# Designing a minibinder for a bacterial helix-turn-helix protein

The target is a bacterial helix-turn-helix domain-containing protein.

Target sequence: MEIKDIIKHIHCYMELQNNAERITQEDMAKRIGISKRAYSEYYRGNNKPLGMKVLLRMLNKLTNDEIIKIVRMWQEDETRGRKREKKEKII

Starting binder: SEKAKAVKKLKYAGKVLKNYVELSTKDKDLRKAAEKAQTSANNVEDDVGKFKKDLKKFQKIFQKKKSLFASSAADDISGTFDSMFSDIKILQ

Computed backbone of the complex, before any changes:
């Protein structure tokens, strides 16, 4: 699970909250306090570090259960990767 | 026009639902239903009946698998279905 997957997930959920209507990348960038260019790079999968303040601002756009869901999906993806690697070594 | 506005809303809503399903779960039945509904949404001005049918099927599968989503997301998805069926009535 990449940083871009988190970005896309939060963006898509905020559109869902917005009656499934478009929220532009420019508007998203304004809401979380970064430039449109920086947001577009994160969205396209540029693996540059995400600042902790920006991450907290993004999480604060979500409900409590959505925050838990995203964090657990990230954890589950890492656990599945370790289990797959372990199986490959045994076989 | 009112109809043109409804078409735009339906096409974008179909995209949002499909994207959210794909980001939230790997469930094959739900992903397939979402994709099918988006495809027919993109042709809604030519065949409203097919889109309504595909959307009803997607909604039924979603209802069976609501637990795959955060509770607030499931509520918002449910509301989006209701809004889309209302917009379909505008086209019929």
């Amino acid at each position: 699970m990449e940083i871009k997957d988190i970005i896309k997930h939060i963006h898509c959920y905020m559109e869902l909250q917005n009656n499934a209507e478009r929220i532009t990348q420019e508007d998203m960038a304004k809401r979380i306090g970064i430039s449109k260019r920086a947001y577009s790079e994160y969205y396209r999968g540029n693996n540059k570090p995400l600042g902790m303040k920006v991450l907290l601002r993004m999480l604060n756009k979500l409900t409590n259960d959505e925050i838990i869901k995203i964090v657990r999906m990230w954890q589950e993806d890492e656990t599945r990767g370790r289990k797959r690697e372990k199986k490959e070594k045994i076989i | 026009s009112e109809k043109a506005k409804a078409v735009k809303k339906l096409k974008y809503a179909g995209k949002v639902l499909k994207n959210y399903v794909e980001l939230s779960t790997k469930d094959k039945d739900l992903r397939k239903a979402a994709e099918k509904a988006q495809t027919s949404a993109n042709n809604v001005e030519d065949d409203v009946g097919k889109f309504k049918k595909d959307l009803k099927k997607f909604q039924k599968i979603f209802q069976k698998k609501k637990s795959l989503f955060a509770s607030s997301a499931a509520d918002d998805i449910s509301g989006t279905f209701d809004s889309m069926f209302s917009d379909i009535k505008i086209l019929q």

All structures and binding outcomes here are computed predictions, not measurements.

## 1. Serine 24 to tyrosine

In the binder's first helix, Ser24 only grazes the target's His9, Lys69 and Met73. Should it become tyrosine, predicted recognition will deteriorate, so the starting design remains the current lead.

Tyr24 hydrogen-bonds to the target's Asp65 and Lys69, but binder residues 68, 70 and 72 lose contacts. The ring may displace that segment.

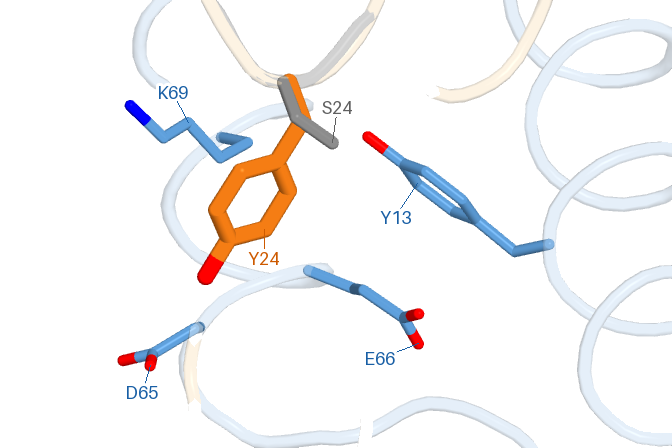
Serine 24 to tyrosine near target Asp65 and Lys69, with the old binder overlaid on the new pose (old side chain gray, new orange, target residues blue). Here and below, any dashes link polar atoms that lie close in one sampled model; only those that persist from model to model count as bonds in the text.

## 2. Alanine 70 to serine

Ala70, in the loop before the binder's fourth helix, rests against the target's Asp65 and Glu66. The serine variant's predicted affinity rises, and this candidate becomes the current lead.

Ser70 keeps the Asp65 contact and hydrogen-bonds to Glu66. A hydroxyl likely suits this acidic patch by supplying a donor with little added bulk.

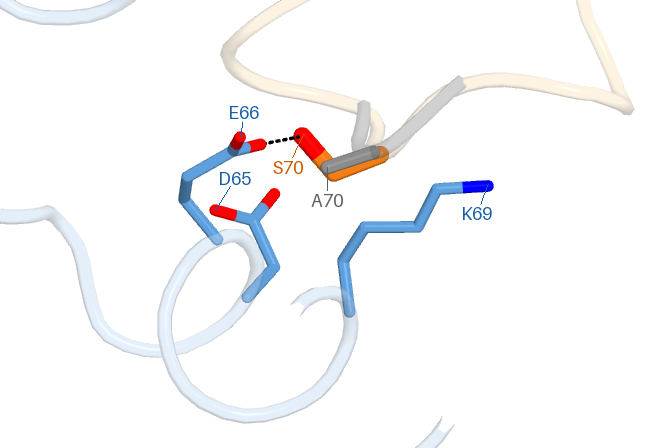
Alanine 70 to serine, with target Asp65, Glu66 and Lys69.

## 3. Serine 71 to aspartate

Ser71, in the binder's fourth helix, makes a backbone hydrogen bond to the target's Asp65. With aspartate here, modelled binding is essentially unaffected, and the mutation is not kept.

The bond survives although like charges are now close together, suggesting that the backbone matters most.

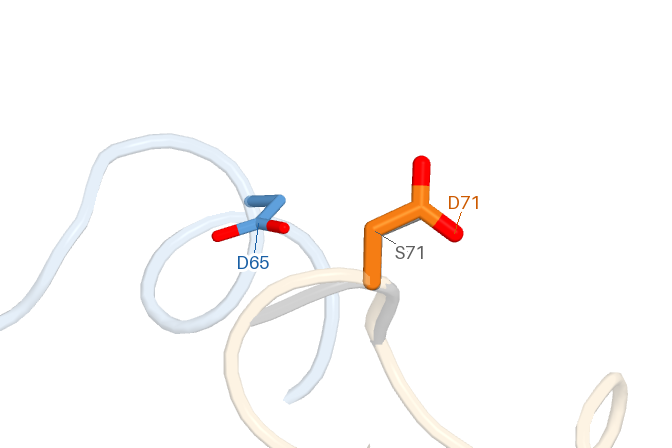
Serine 71 to aspartate, with target Asp65.

## 4. Serine 72 to valine

The binder's Ser72 hydrogen-bonds to the target's Thr63 and Asp65, also engaging Asp65 through its backbone. Should valine replace it, predicted recognition will deteriorate sharply. The current lead stands.

Val72 merely brushes the target's Tyr13 and Thr63, and binder residues 70 and 71 lose their hydrogen bonds too. The serine hydroxyl probably anchors this polar network.

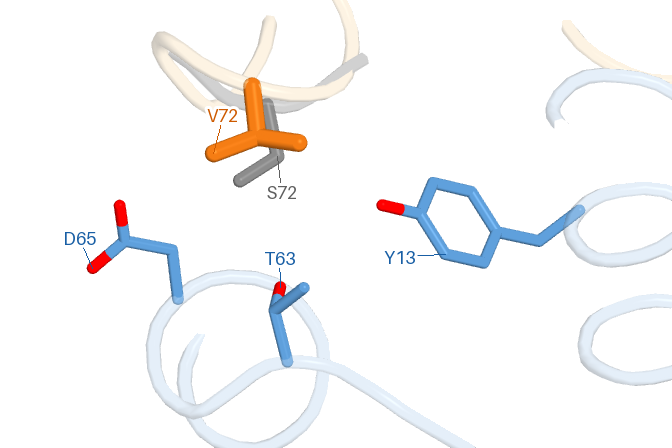
Serine 72 to valine, with target Tyr13, Thr63 and Asp65.

## 5. Leucine 68 to phenylalanine

Leu68, in the binder's third helix, forms a backbone hydrogen bond to the target's Lys69. The phenylalanine variant's predicted affinity stays about level with the current lead, which is retained.

The bond persists, and the ring finds no target partner.

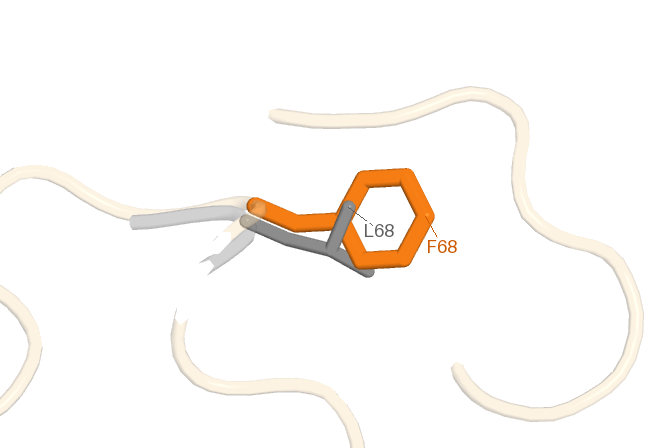
Leucine 68 to phenylalanine, with no target residue close enough to draw.

## 6. Alanine 73 to glutamine

Ala73, in the binder's fourth helix, nestles against the target's Tyr13. On changing it to glutamine, modelled binding suffers badly, and the candidate is dropped.

Gln73 leaves Tyr13 and only skims the target's Thr63, Asp65 and Glu66. Binder Lys9 and Thr80 gain contacts while Tyr20, Leu23 and Leu68 lose some, suggesting that the longer side chain shifts the binder.

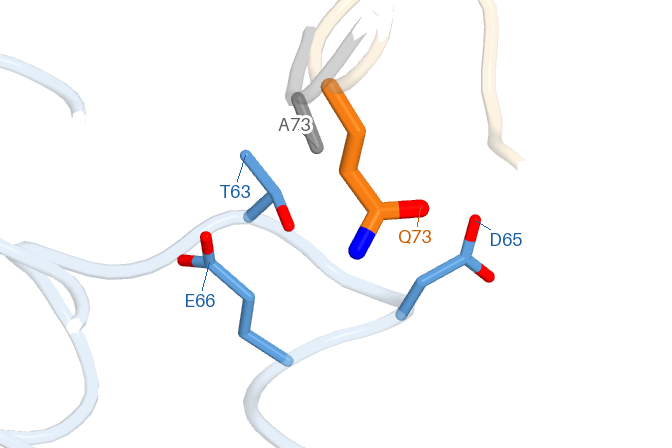
Alanine 73 to glutamine near target Thr63, Asp65 and Glu66, with the old binder overlaid on the new pose.

## 7. Isoleucine 77 to aspartate

Further along that helix, Ile77 touches the target's Leu16. Should aspartate take its place, predicted recognition will deteriorate greatly, so isoleucine stays.

Asp77 finds no stable partner, and binder Tyr20 loses its hold on the target's His9, Cys12 and Glu66. A charge in this nonpolar neighborhood probably unsettles the surrounding packing.

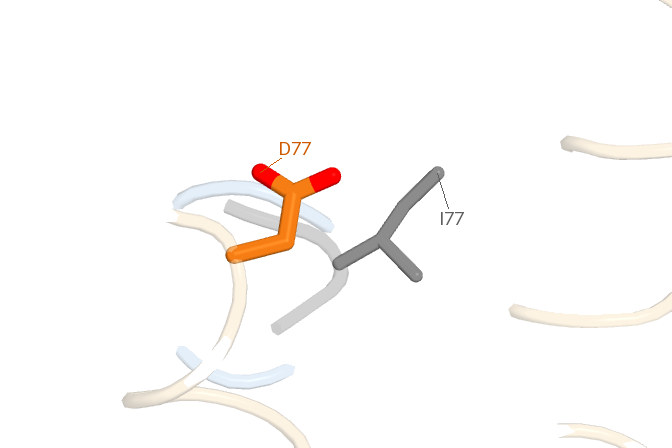
Isoleucine 77 to aspartate, with the old binder overlaid on the new pose and no target residue close enough to draw.

## 8. Aspartate 76 to leucine

Asp76, also in the binder's fourth helix, hydrogen-bonds to the target's Tyr13 and lies against Leu16. The leucine variant's predicted affinity rises above the current lead, and it takes over, carrying Ser70 with it.

Leu76 spans the target's Tyr13, Leu16 and Gln17. Binder Ser24 gains a hydrogen bond to the target's His9, while Ile77 lets go of Leu16. Covering this largely nonpolar patch with an uncharged side chain apparently outweighs the lost bond to Tyr13.

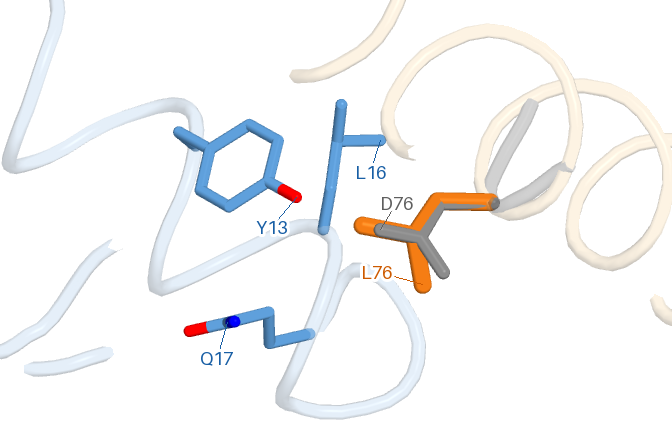
Aspartate 76 to leucine, with target Tyr13, Leu16 and Gln17.

## 9. Serine 72 to lysine

The binder's Ser72 still hydrogen-bonds to the target's Thr63 and Asp65. With lysine here, modelled binding suffers, and the mutation is discarded.

Lys72 touches Thr63 but forms no salt bridge with Asp65, and binder Ser71 loses its backbone bond. As with valine, the likely cost is losing a short, well-placed hydroxyl, which an opposite charge does not make up for.

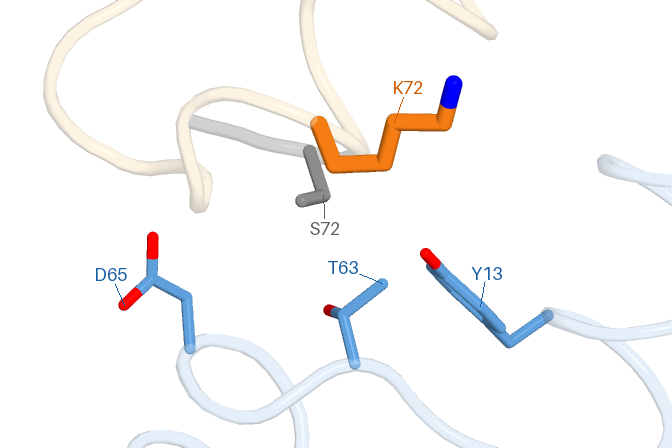
Serine 72 to lysine, with target Tyr13, Thr63 and Asp65.

## 10. Serine 70 to leucine

The binder's loop residue Ser70 touches the target's Asp65 and hydrogen-bonds to Glu66. Should it become leucine, predicted recognition will deteriorate severely. The current lead is unchanged.

Leu70 lies against the target's Asp65, Glu66 and Lys69 without hydrogen bonding, and the binder's first helix loses contacts with the target's Lys8 and His9. Greasy bulk seems ill-suited to this charged patch.

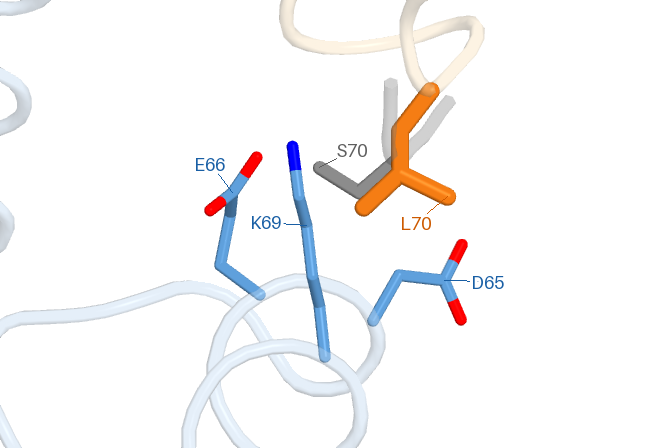
Serine 70 to leucine, with target Asp65, Glu66 and Lys69.

## 11. Alanine 73 to glutamate

The binder's Ala73 sits against the target's Tyr13. The glutamate variant's predicted affinity sinks far below the current lead, so alanine stays.

Glu73 leaves Tyr13 for a salt bridge with the target's Lys69, while binder Ser24 and Leu68 lose their backbone bonds to that lysine. Together with glutamine, this suggests little room for a long polar side chain.

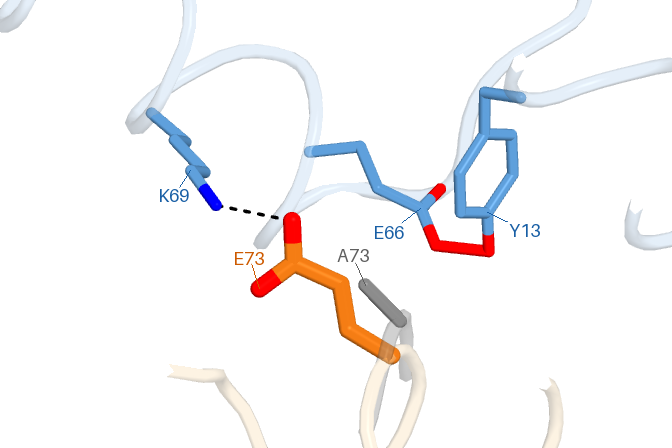
Alanine 73 to glutamate, with target Tyr13, Glu66 and Lys69.

## 12. Leucine 68 to tyrosine

The binder's Leu68 reaches the target's Lys69 through its backbone. On substituting tyrosine, modelled binding is about the same, and leucine is kept.

The backbone bond holds. Binder Ser24 loses its hydrogen bond to the target's His9, apparently at little cost.

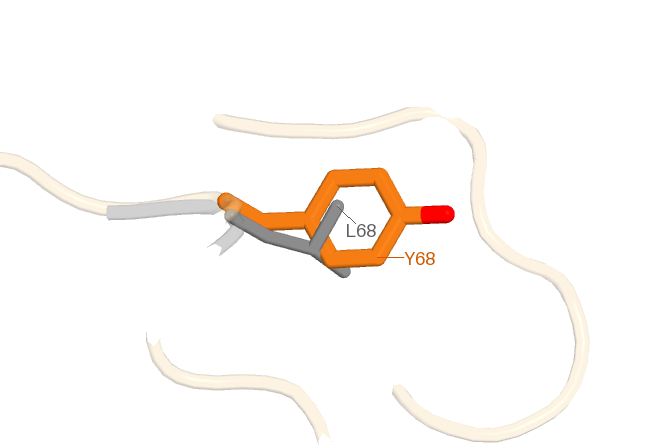
Leucine 68 to tyrosine, with no target residue close enough to draw.

## 13. Leucine 76 to valine

The binder's Leu76 covers the target's Tyr13, Leu16 and Gln17. Should valine replace it, predicted recognition will deteriorate, and the current lead holds.

Val76 keeps Leu16 and Gln17 but falls short of Tyr13. Reach seems to matter here as well as nonpolar character.

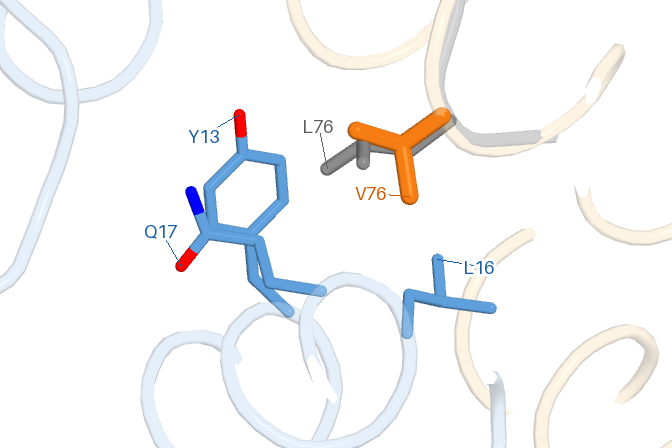
Leucine 76 to valine, with target Tyr13, Leu16 and Gln17.

## 14. Alanine 13 to leucine

Ala13, in the binder's first helix, makes only glancing contact with the target's Ala20. The leucine variant's predicted affinity sinks far below the current lead, and the candidate is set aside.

Leu13 presses against Ala20, but binder Val16 loses contact with the target's Glu15 and Ala20. The added bulk may wedge the surfaces apart.

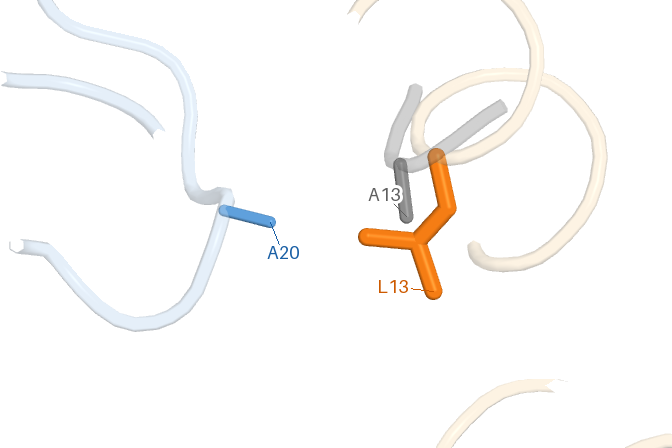
Alanine 13 to leucine, with target Ala20.

## 15. Leucine 68 to glutamate

The binder's Leu68 offers the target's Lys69 only a backbone hydrogen bond. With glutamate here, modelled binding is essentially unaffected, and the mutation is not adopted.

The bond remains and no salt bridge forms, probably because the side chain points away from the target.

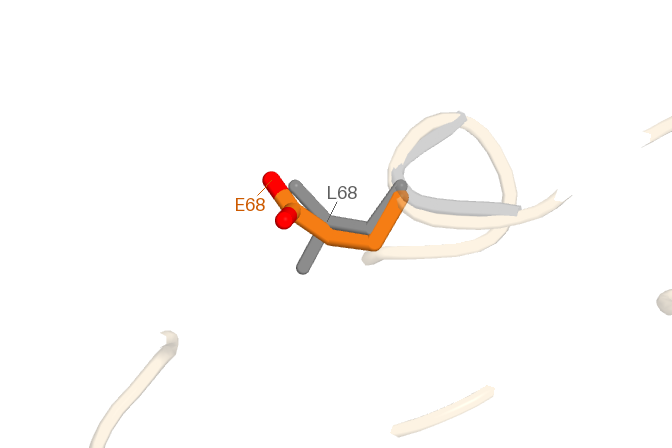
Leucine 68 to glutamate, with no target residue close enough to draw.

## 16. Lysine 9 to leucine

Lys9, in the binder's first helix, lightly brushes the target's Glu21. Should it become leucine, predicted recognition will deteriorate steeply, so lysine stays.

Leu9 rests against Glu21, while binder Ser24 and Ala73 lose contacts with the target's His9 and Tyr13. Lost charge attraction may contribute, but the contacts do not fully explain so large a drop.

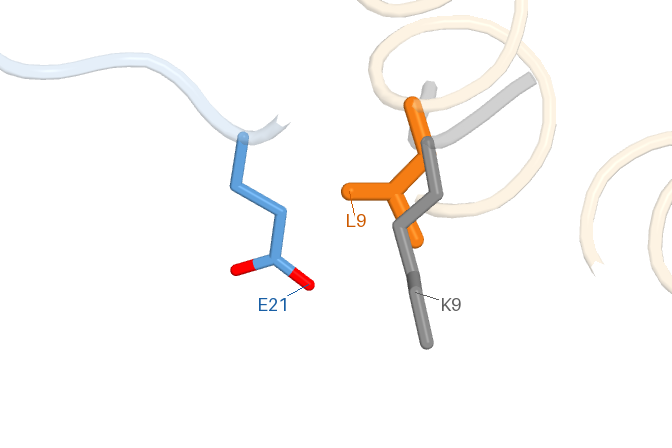
Lysine 9 to leucine, with target Glu21.

## 17. Leucine 68 to arginine

The binder's Leu68 retains its backbone bond to the target's Lys69. The arginine variant's predicted affinity stays about level with the current lead, which is kept.

The bond again survives. Aromatic, acidic and basic replacements all fare alike, as expected of a main-chain contact.

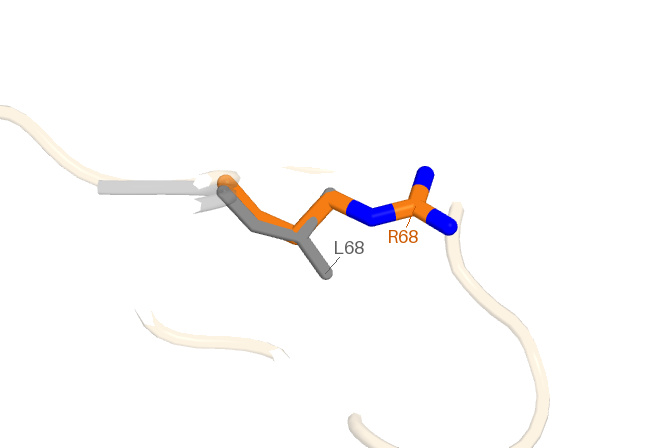
Leucine 68 to arginine, with no target residue close enough to draw.

## What the target wants

The best design combines alanine 70 to serine with aspartate 76 to leucine. It has a confidently modelled interface and is predicted to bind far better than the start.

Final binder: SEKAKAVKKLKYAGKVLKNYVELSTKDKDLRKAAEKAQTSANNVEDDVGKFKKDLKKFQKIFQKKKSLFSSSAADLISGTFDSMFSDIKILQ

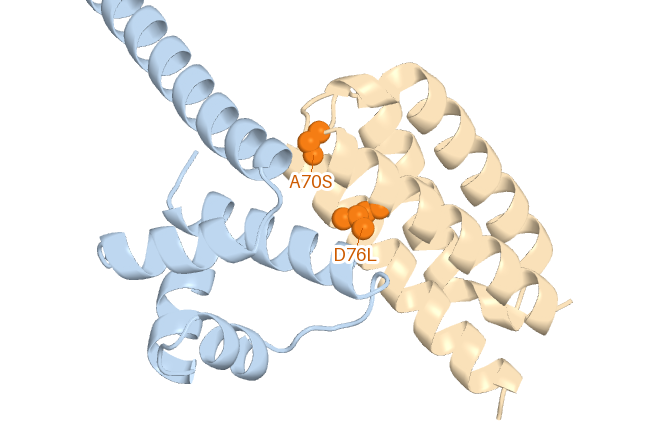
The final complex, with the target pale blue, the binder pale orange and the side chains that differ from the start as orange spheres.

The binder's first helix lays Tyr12, Val16, Tyr20 and Leu23 along the target from Lys8 to Arg22, though these positions remain untested. Opposite the target's Thr63, Asp65 and Glu66, the predictions favor small hydroxyl side chains at binder positions 70 and 72. Against the target's Tyr13, they favor alanine at 73 and, at 76, a nonpolar residue long enough to cover Leu16 and Gln17 as well. Binder positions 68 and 71 contribute backbone bonds and tolerate the replacements tried.

The predictions disfavor bulk at binder positions 13, 24, 70 and 73, aspartate at 77, and trading Lys9 for leucine. Above all, they favor preserving the existing fit, since a new contact often comes at the expense of others.